Designing a minibinder against SarZ

The target is the bacterial HTH-type transcriptional regulator SarZ.

Target sequence: MILEHQINHQIATLAGLLKRQTYRIIAEERLEITPEQWVILHYLWEENGLSMGDLVIKSRKDFANVTRIVENLKKQGYITKRKSRKDGRSYLVYCTKKGQEIKPGIEKCQKRSTEISLKNISKEEQATLLTILCKIENNSLDYLNESATSPK

Starting binder sequence: VDYRRRRRAFEEILERFRRSGEWRGVASSGRAAVMDALRRELEELRREGVSELEVLLIKRYFNYIILFNRDALDEAGIEAALRLLRRILARRD

This is the structural model for those sequences.
Amino acid sequence: MILEHQINHQIATLAGLLKRQTYRIIAEERLEITPEQWVILHYLWEENGLSMGDLVIKSRKDFANVTRIVENLKKQGYITKRKSRKDGRSYLVYCTKKGQEIKPGIEKCQKRSTEISLKNISKEEQATLLTILCKIENNSLDYLNESATSPK
Amino acid sequence: VDYRRRRRAFEEILERFRRSGEWRGVASSGRAAVMDALRRELEELRREGVSELEVLLIKRYFNYIILFNRDALDEAGIEAALRLLRRILARRD
Repeated sequence: MILEHQINHQIATLAGLLKRQTYRIIAEERLEITPEQWVILHYLWEENGLSMGDLVIKSRKDFANVTRIVENLKKQGYITKRKSRKDGRSYLVYCTKKGQEIKPGIEKCQKRSTEISLKNISKEEQATLLTILCKIENNSLDYLNESATSPK
Repeated sequence: VDYRRRRRAFEEILERFRRSGEWRGVASSGRAAVMDALRRELEELRREGVSELEVLLIKRYFNYIILFNRDALDEAGIEAALRLLRRILARRD
């Protein structure tokens, strides 16, 4: 089997390329955030007051990674943490006014990124691709969750 | 849509099981049985008319909950979460 035709290899190589593209677009828009921070802010704009567990699941990043990203966003003034009224021990994460003000710039980056990557790809092709990617991701998750060993 | 709120309620319940801290190491055979139960519940959703993409997204979401909480969840907690997910989503009509 030709390596260039191996789906797993193509996805991994493409992911690296798209990450470089995203960093370049963010820099061109003069934003001082990372793509990882962008992802967390995105979910808070959709629904404010998310728990750390909510962010782990939505971002598909482990808890240690989300904790680091959230602390950096807090230091930059983009988010704040407040104790949950429900149990007083968990924290809810809220986007600040500064975090809301950066939204138009990040949305511009999102539009530019998709316009570059998805040029000449129809809506039907995009829907099919998303379904295929979800199948691949679930096959991998099935394997990891049925394994006797813990993930990394 | 109503199932988004139901899914969030499911997420909160699973997080509470994770925080309870009574997680014991689950033998791989016990985890495999829970994954089989998940497959059966997803097949029921398909029969109820839920689209393939939505079923895959629900499956993915649940898989990440398990992946990131496997040391904090026991088999009973996972089964309870699966039953609750089915009840939250079963009124798809």

Every structure and binding effect described here is a computer prediction rather than a measurement.

The first design puts histidine in place of the binder's Leu56, threonine in place of Lys59 and tyrosine in place of Arg70. On the target, Leu56 lies against Thr131, Cys134 and Lys135, Lys59 forms a salt bridge with Asp142, and Arg70 hydrogen-bonds to the Leu144 backbone. Carrying these mutations, the binder is predicted to attach much less firmly. No reliable pose emerges, so the cause is uncertain, though threonine cannot keep the salt bridge. The starting binder remains the template.

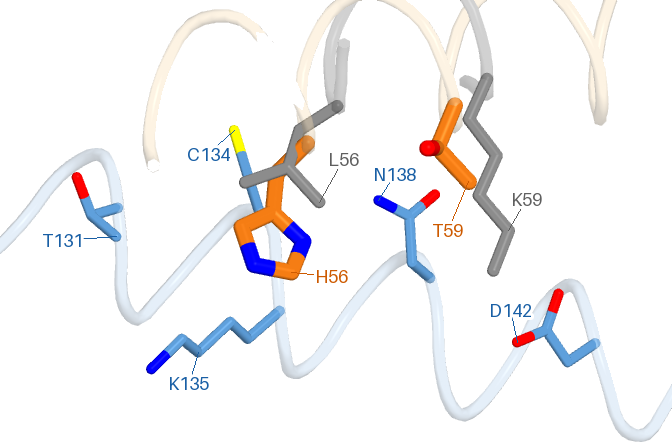
Histidine at 56 and threonine at 59 with target Cys134, Asn138 and Asp142; old side chains are gray, new ones orange and target residues blue. Each close-up shows one of several predicted models, with close polar atoms joined by dashes; the discussion ignores those that don't recur across predictions.

Next come glutamine in place of Arg31, arginine in place of Tyr64 and leucine in place of Ile66. Arg31 and Ile66 touch target Asn145, while Tyr64 meets target Arg60, Glu137 and Leu141. Should these be adopted, the target is expected to be held more weakly. The pose is uncertain, but the new arginine may be repelled by target Arg60. The template stands.

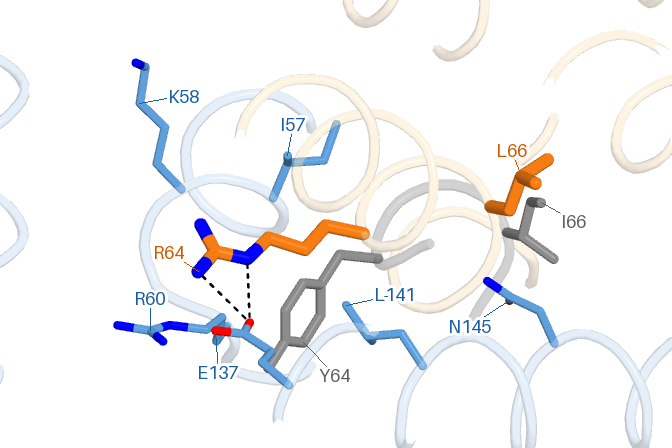
Arginine at 64 and leucine at 66 with target Arg60, Glu137 and Asn145.

The third design has glutamine in place of Tyr64, tyrosine in place of Phe68, lysine in place of Arg70 and glutamate in place of Asp74. Phe68 rests on target Val56, Arg60, Lys61 and Asp62, whereas Asp74 has no lasting contact. Swapping these in leaves a stronger predicted binder, which becomes the template. The pose shifts: Tyr68 settles on target Gly53, Val56 and Ile57, and Gln64 keeps the hydrogen bond to Glu137. Seating the ring on this nonpolar patch may help, though no mutation is tested alone.

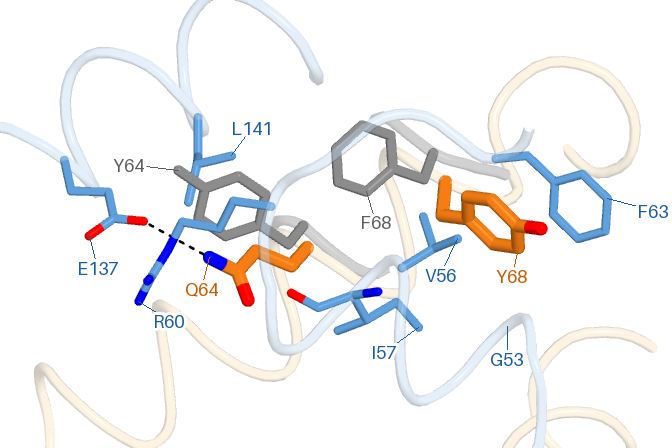
Tyrosine at 68 and glutamine at 64 with target Val56, Ile57 and Glu137.

Tyrosine now goes in place of Arg6, Trp23 and Arg92. Only Arg92 steadily touches the target, notably through salt bridges with Glu47 and Asp54. So changed, the binder is predicted to bind more readily, and all three mutations carry forward. Tyr92 lies against target Asp54 and Ile57, while the other two tyrosines make no lasting contact. With salt bridges lost, the contacts do not readily explain the gain.

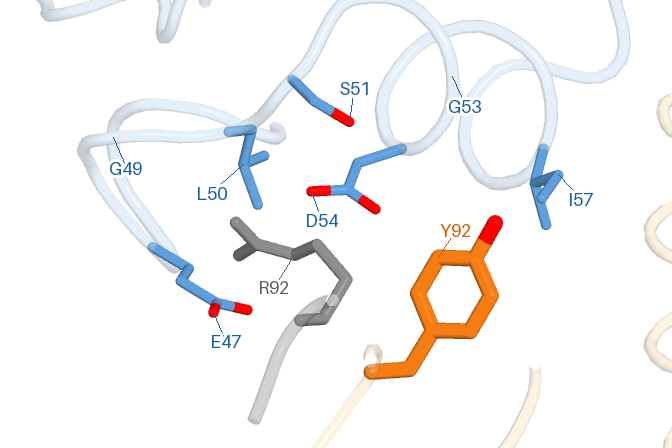
Tyrosine at 92 with target Glu47, Asp54 and Ile57.

The fifth design tries isoleucine in place of Met35, threonine in place of Asn63 and arginine in place of Lys70. Met35 touches target Asn145, Asn63 hydrogen-bonds to Asn138, Asp142 and Asn145, and Lys70 now reaches the Leu144 backbone. This variant is predicted to be far less able to bind, and is dropped. Arg70 adds backbone bonds to target Ser147 and Thr149, but Ile35 only grazes Asn145 and Thr63 loses the side-chain hydrogen bonds. Asparagine's amide, both donor and acceptor, probably suits this polar cluster better.

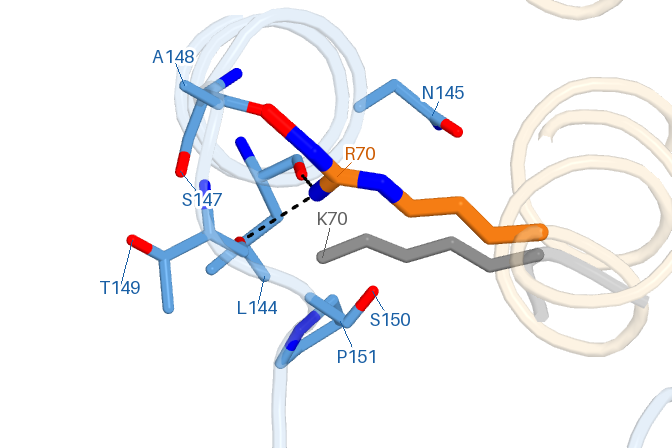
Arginine at 70 with target Leu144, Ser147 and Thr149.

Consider glycine in place of Leu53, glutamine in place of Lys59 and alanine in place of Asp71. Leu53 covers target Leu130, Lys59 pairs with Asp142, and Asp71 brushes Ser150. Carrying these, the binder is expected to attach much less firmly, so the template stays. Gly53 and Ala71 have no lasting contact, and Gln59 reduces the salt bridge to a hydrogen bond. Lost nonpolar packing and lost charge pairing are both plausible costs.

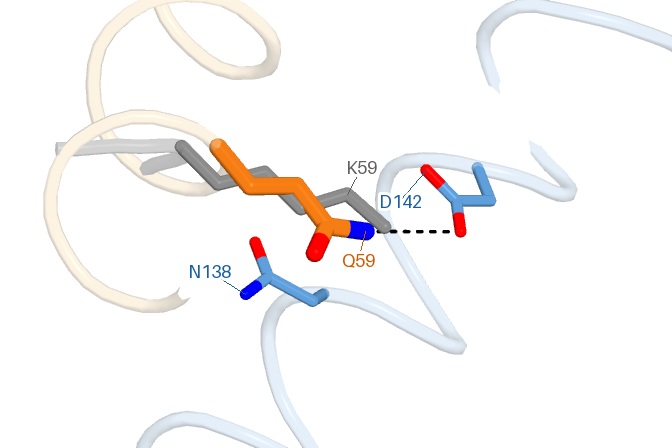
Glutamine at 59 with target Asn138 and Asp142.

The seventh design places alanine at Arg31, asparagine at Leu56 and proline at Asp71. Arg31 hydrogen-bonds to the backbone of target Asn145 and Glu146, and Leu56 still lies across Thr131, Cys134 and Lys135. Should these be adopted, the target is predicted to be held more tightly, making this the template. Ala31 barely reaches the target and Pro71 has no steady contact, but Asn56 adds a hydrogen bond to target Asn138. That amide pairing may outweigh the packing given up.

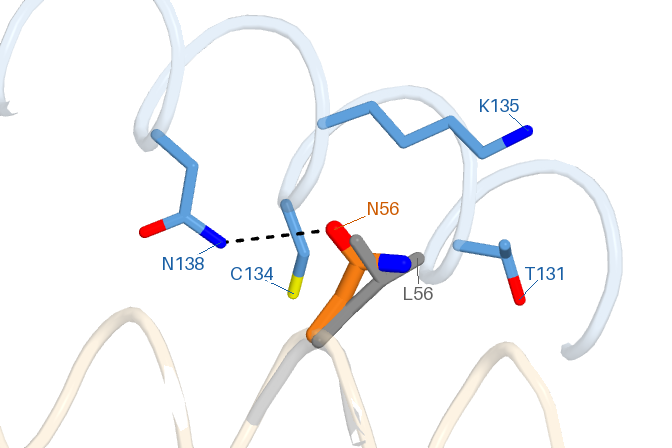
Asparagine at 56 with target Cys134, Lys135 and Asn138.

Now take arginine in place of both Lys59 and Gln64, and tyrosine in place of Asn69. Lys59 pairs with target Asp142, Gln64 now touches Ile57, Arg60 and Leu141, and Asn69 has no steady partner. Swapping these in leaves a weaker predicted binder, which is set aside. Arg59 keeps the salt bridge and Arg64 gains one with target Glu137, but sits close to target Arg60. That repulsion may matter, as may the loss of the Asn56 hydrogen bond and the bridge from binder Glu52 to target Lys135.

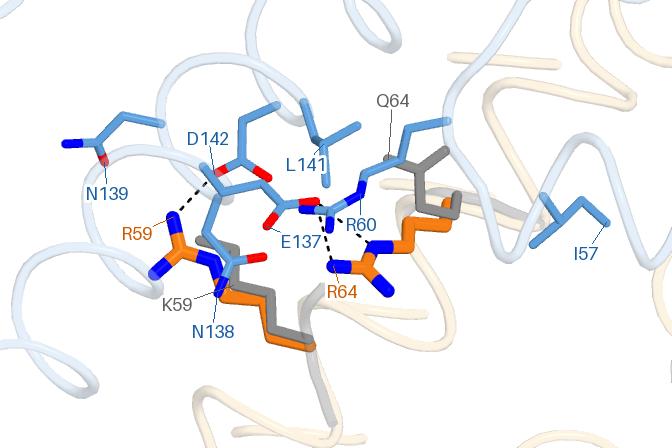
Arginines at 59 and 64 with target Arg60, Glu137 and Asp142.

The ninth design has arginine in place of Ala31, leucine in place of Asn56 and proline in place of Tyr68. Ala31 grazes target Asn145, Asn56 bonds to Asn138, and Tyr68 covers Val56 and Ile57. The binder is now predicted to bind far less readily, with no dependable pose, and the template stays. Since Arg31 and Leu56 served in earlier templates, proline is the natural suspect: it removes the ring and can disrupt the helix.

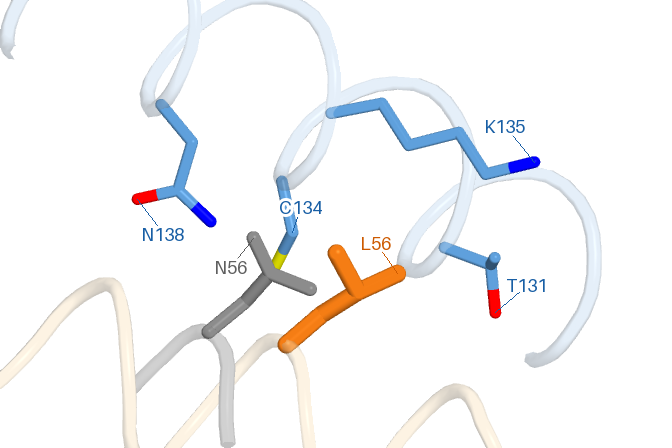
Leucine at 56 with target Thr131, Cys134 and Asn138.

Next are valine in place of Ala33, leucine in place of Asn56 and arginine in place of Asn63. Ala33 has no steady contact, while both asparagines bond to target Asn138. This variant is thought to be far less able to bind, and is not kept. No clear pose is found, but arginine may be too long for the network around position 63.

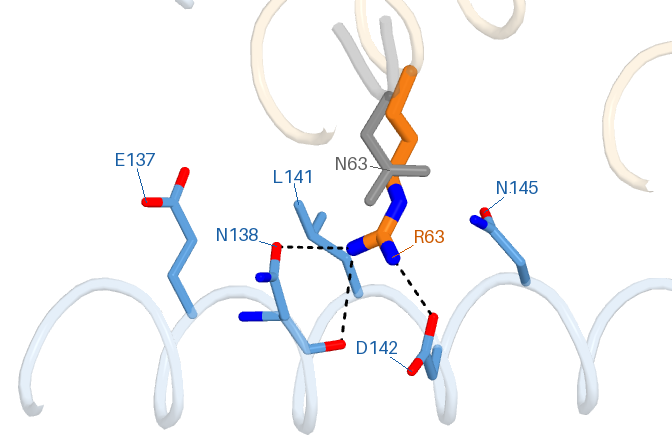
Arginine at 63 with target Asn138, Asp142 and Asn145.

The eleventh design uses arginine in place of Met35, tyrosine in place of Gln64 and methionine in place of Tyr68. Met35 spans target Asp142, Asn145 and Glu146, and the other two flank Ile57. Carrying these, the binder is predicted to attach less firmly, so the template holds. Arg35 bonds to the target's Asn145 backbone and Tyr64 to Glu137, but Met68 misses Gly53, and binder Arg39 loses its salt bridge to Glu146. These losses may outweigh the gains.

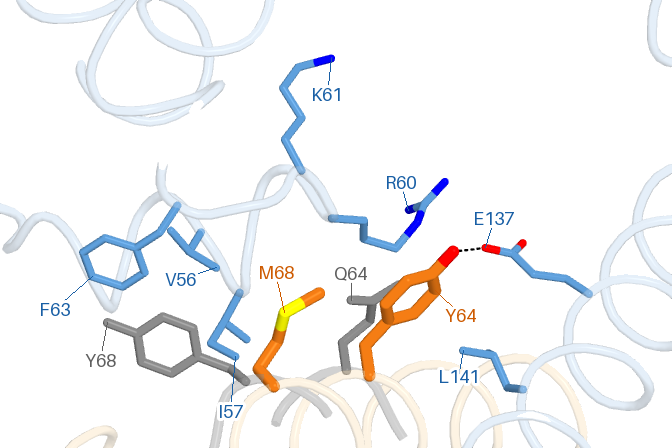
Tyrosine at 64 and methionine at 68 with target Val56, Ile57 and Glu137.

Then come glycine in place of Leu57, glutamate in place of Asn63 and asparagine in place of Lys70. Leu57 touches target Cys134, Asn63 holds its polar network, and Lys70 bonds to the backbone of Leu144, Asn145 and Ser147. Should these be adopted, the target is expected to be held far more weakly, and they are discarded. The pose is unresolved, but Glu63 would plausibly repel target Asp142, and glycine tends to loosen helices.

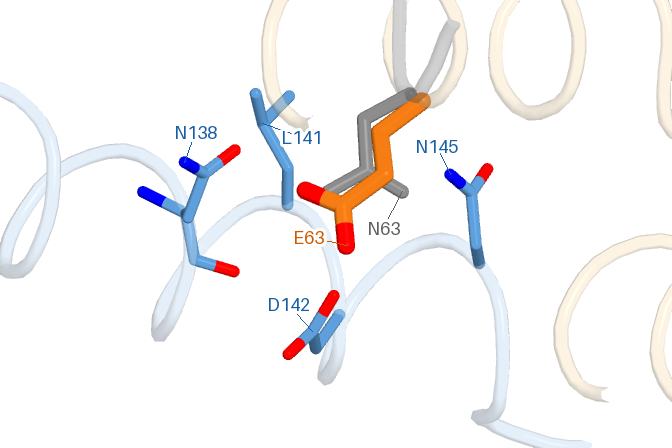
Glutamate at 63, laid onto the template's pose, with target Asn138, Asp142 and Asn145.

The thirteenth design has leucine in place of both Arg39 and Asn56, and threonine in place of Ile65. These residues meet target Glu146, Asn138 and Ile57, respectively. Swapping these in leaves a much weaker predicted binder, with no trustworthy pose, and the template is unchanged. The likely problem is mismatch: two polar partners receive nonpolar side chains, and a nonpolar partner receives a polar one.

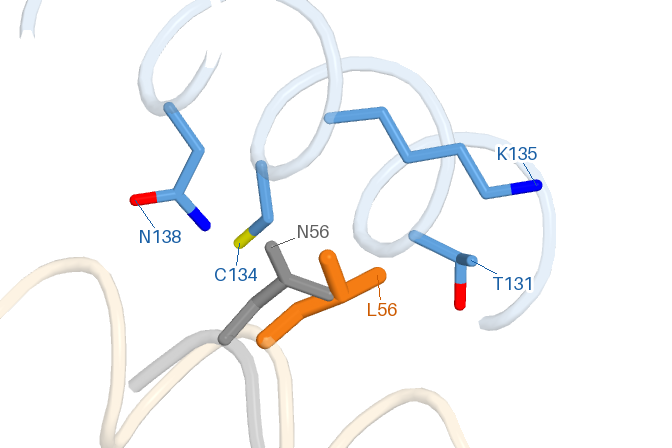
Leucine at 56 with target Cys134, Lys135 and Asn138.

Now valine goes in place of Ala31, and isoleucine in place of both Met35 and Leu53. Ala31 and Met35 lie by target Asn145, and Leu53 covers Leu130 and Thr131. The binder is now predicted to bind less readily, so the template stays. Val31 changes little, Ile35 misses target Asp142, and Ile53 only skims Thr131. Isoleucine branches near the backbone and probably lacks the reach needed here.

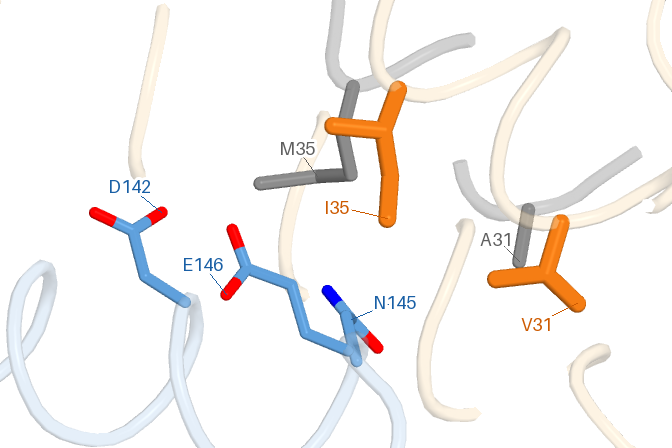
Isoleucine at 35 and valine at 31 with target Asp142, Asn145 and Glu146.

Another design puts phenylalanine in place of Ala31 and Leu57, aspartate in place of Glu52 and isoleucine in place of Leu53. Ala31 grazes target Asn145, Glu52 pairs with Lys135, and the leucines cover Leu130, Thr131 and Cys134. This variant is predicted to be far less able to bind, and is dropped. Without a reliable pose, we can only suggest that aspartate falls short and the rings crowd the interface.

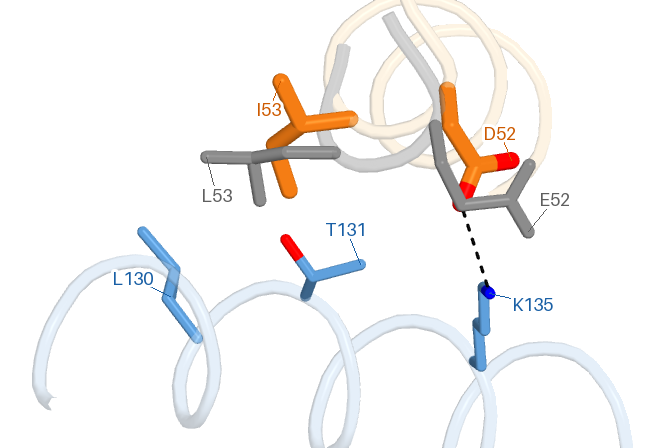
Isoleucine at 53 and aspartate at 52 with target Leu130, Thr131 and Lys135.

Take glutamine in place of Leu53, with tyrosine in place of both Asn56 and Lys70. These residues meet target Leu130, Asn138 and the backbone around Asn145, respectively. Carrying these, the binder is expected to attach much less firmly, and the template stands. No convincing pose appears. Rings may fit poorly at 56 and 70, which would agree with the first design.

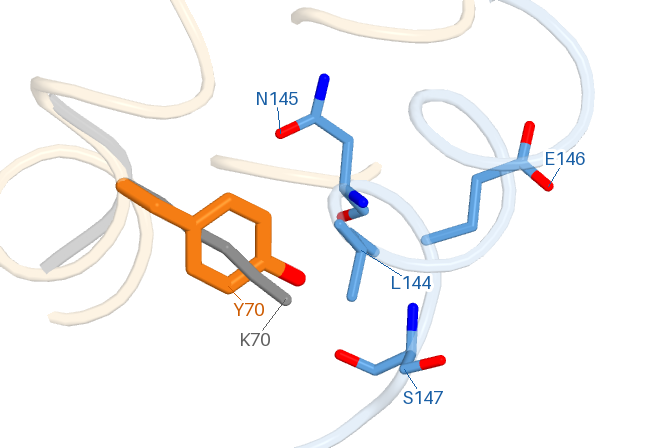
Tyrosine at 70, laid onto the template's pose, with target Leu144, Asn145 and Ser147.

The best overall is the seventh design, which has a confidently modelled interface and is predicted to bind far better than the start. It carries Tyr6, Tyr23, Ala31, Asn56, Gln64, Tyr68, Lys70, Pro71, Glu74 and Tyr92.

Final binder sequence: VDYRRYRRAFEEILERFRRSGEYRGVASSGAAAVMDALRRELEELRREGVSELEVNLIKRYFNQIILYNKPALEEAGIEAALRLLRRILARYD

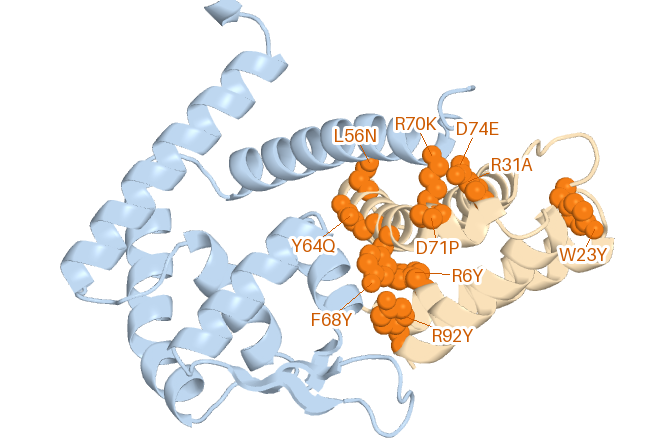
The final complex, with the target pale blue, the binder pale orange and side chains that differ from the start as orange spheres.

The predictions favor an interface carried mainly by the binder's third helix, although mutations always came in groups and individual preferences are inferred. At its center, asparagines at 56 and 63 pair with target Asn138, and Asn63 also bonds to Asp142 and Asn145. Binder Glu52, Lys59, Arg60 and Arg39 supply opposite charges for target Lys135, Asp142, Glu137 and Glu146, while Lys70 bonds to the backbone around Asn145.

For packing, the predictions favor leucines at 53 and 57 against target Leu130 and Cys134, methionine at 35 by Asn145, neutral glutamine at 64, and Ile65 and Tyr68 at target Ile57. They disfavor replacing Asn63, arginine at 64, rings at 56 or 70, isoleucine at 35 or 53, and glycine or proline at the third helix's packing positions.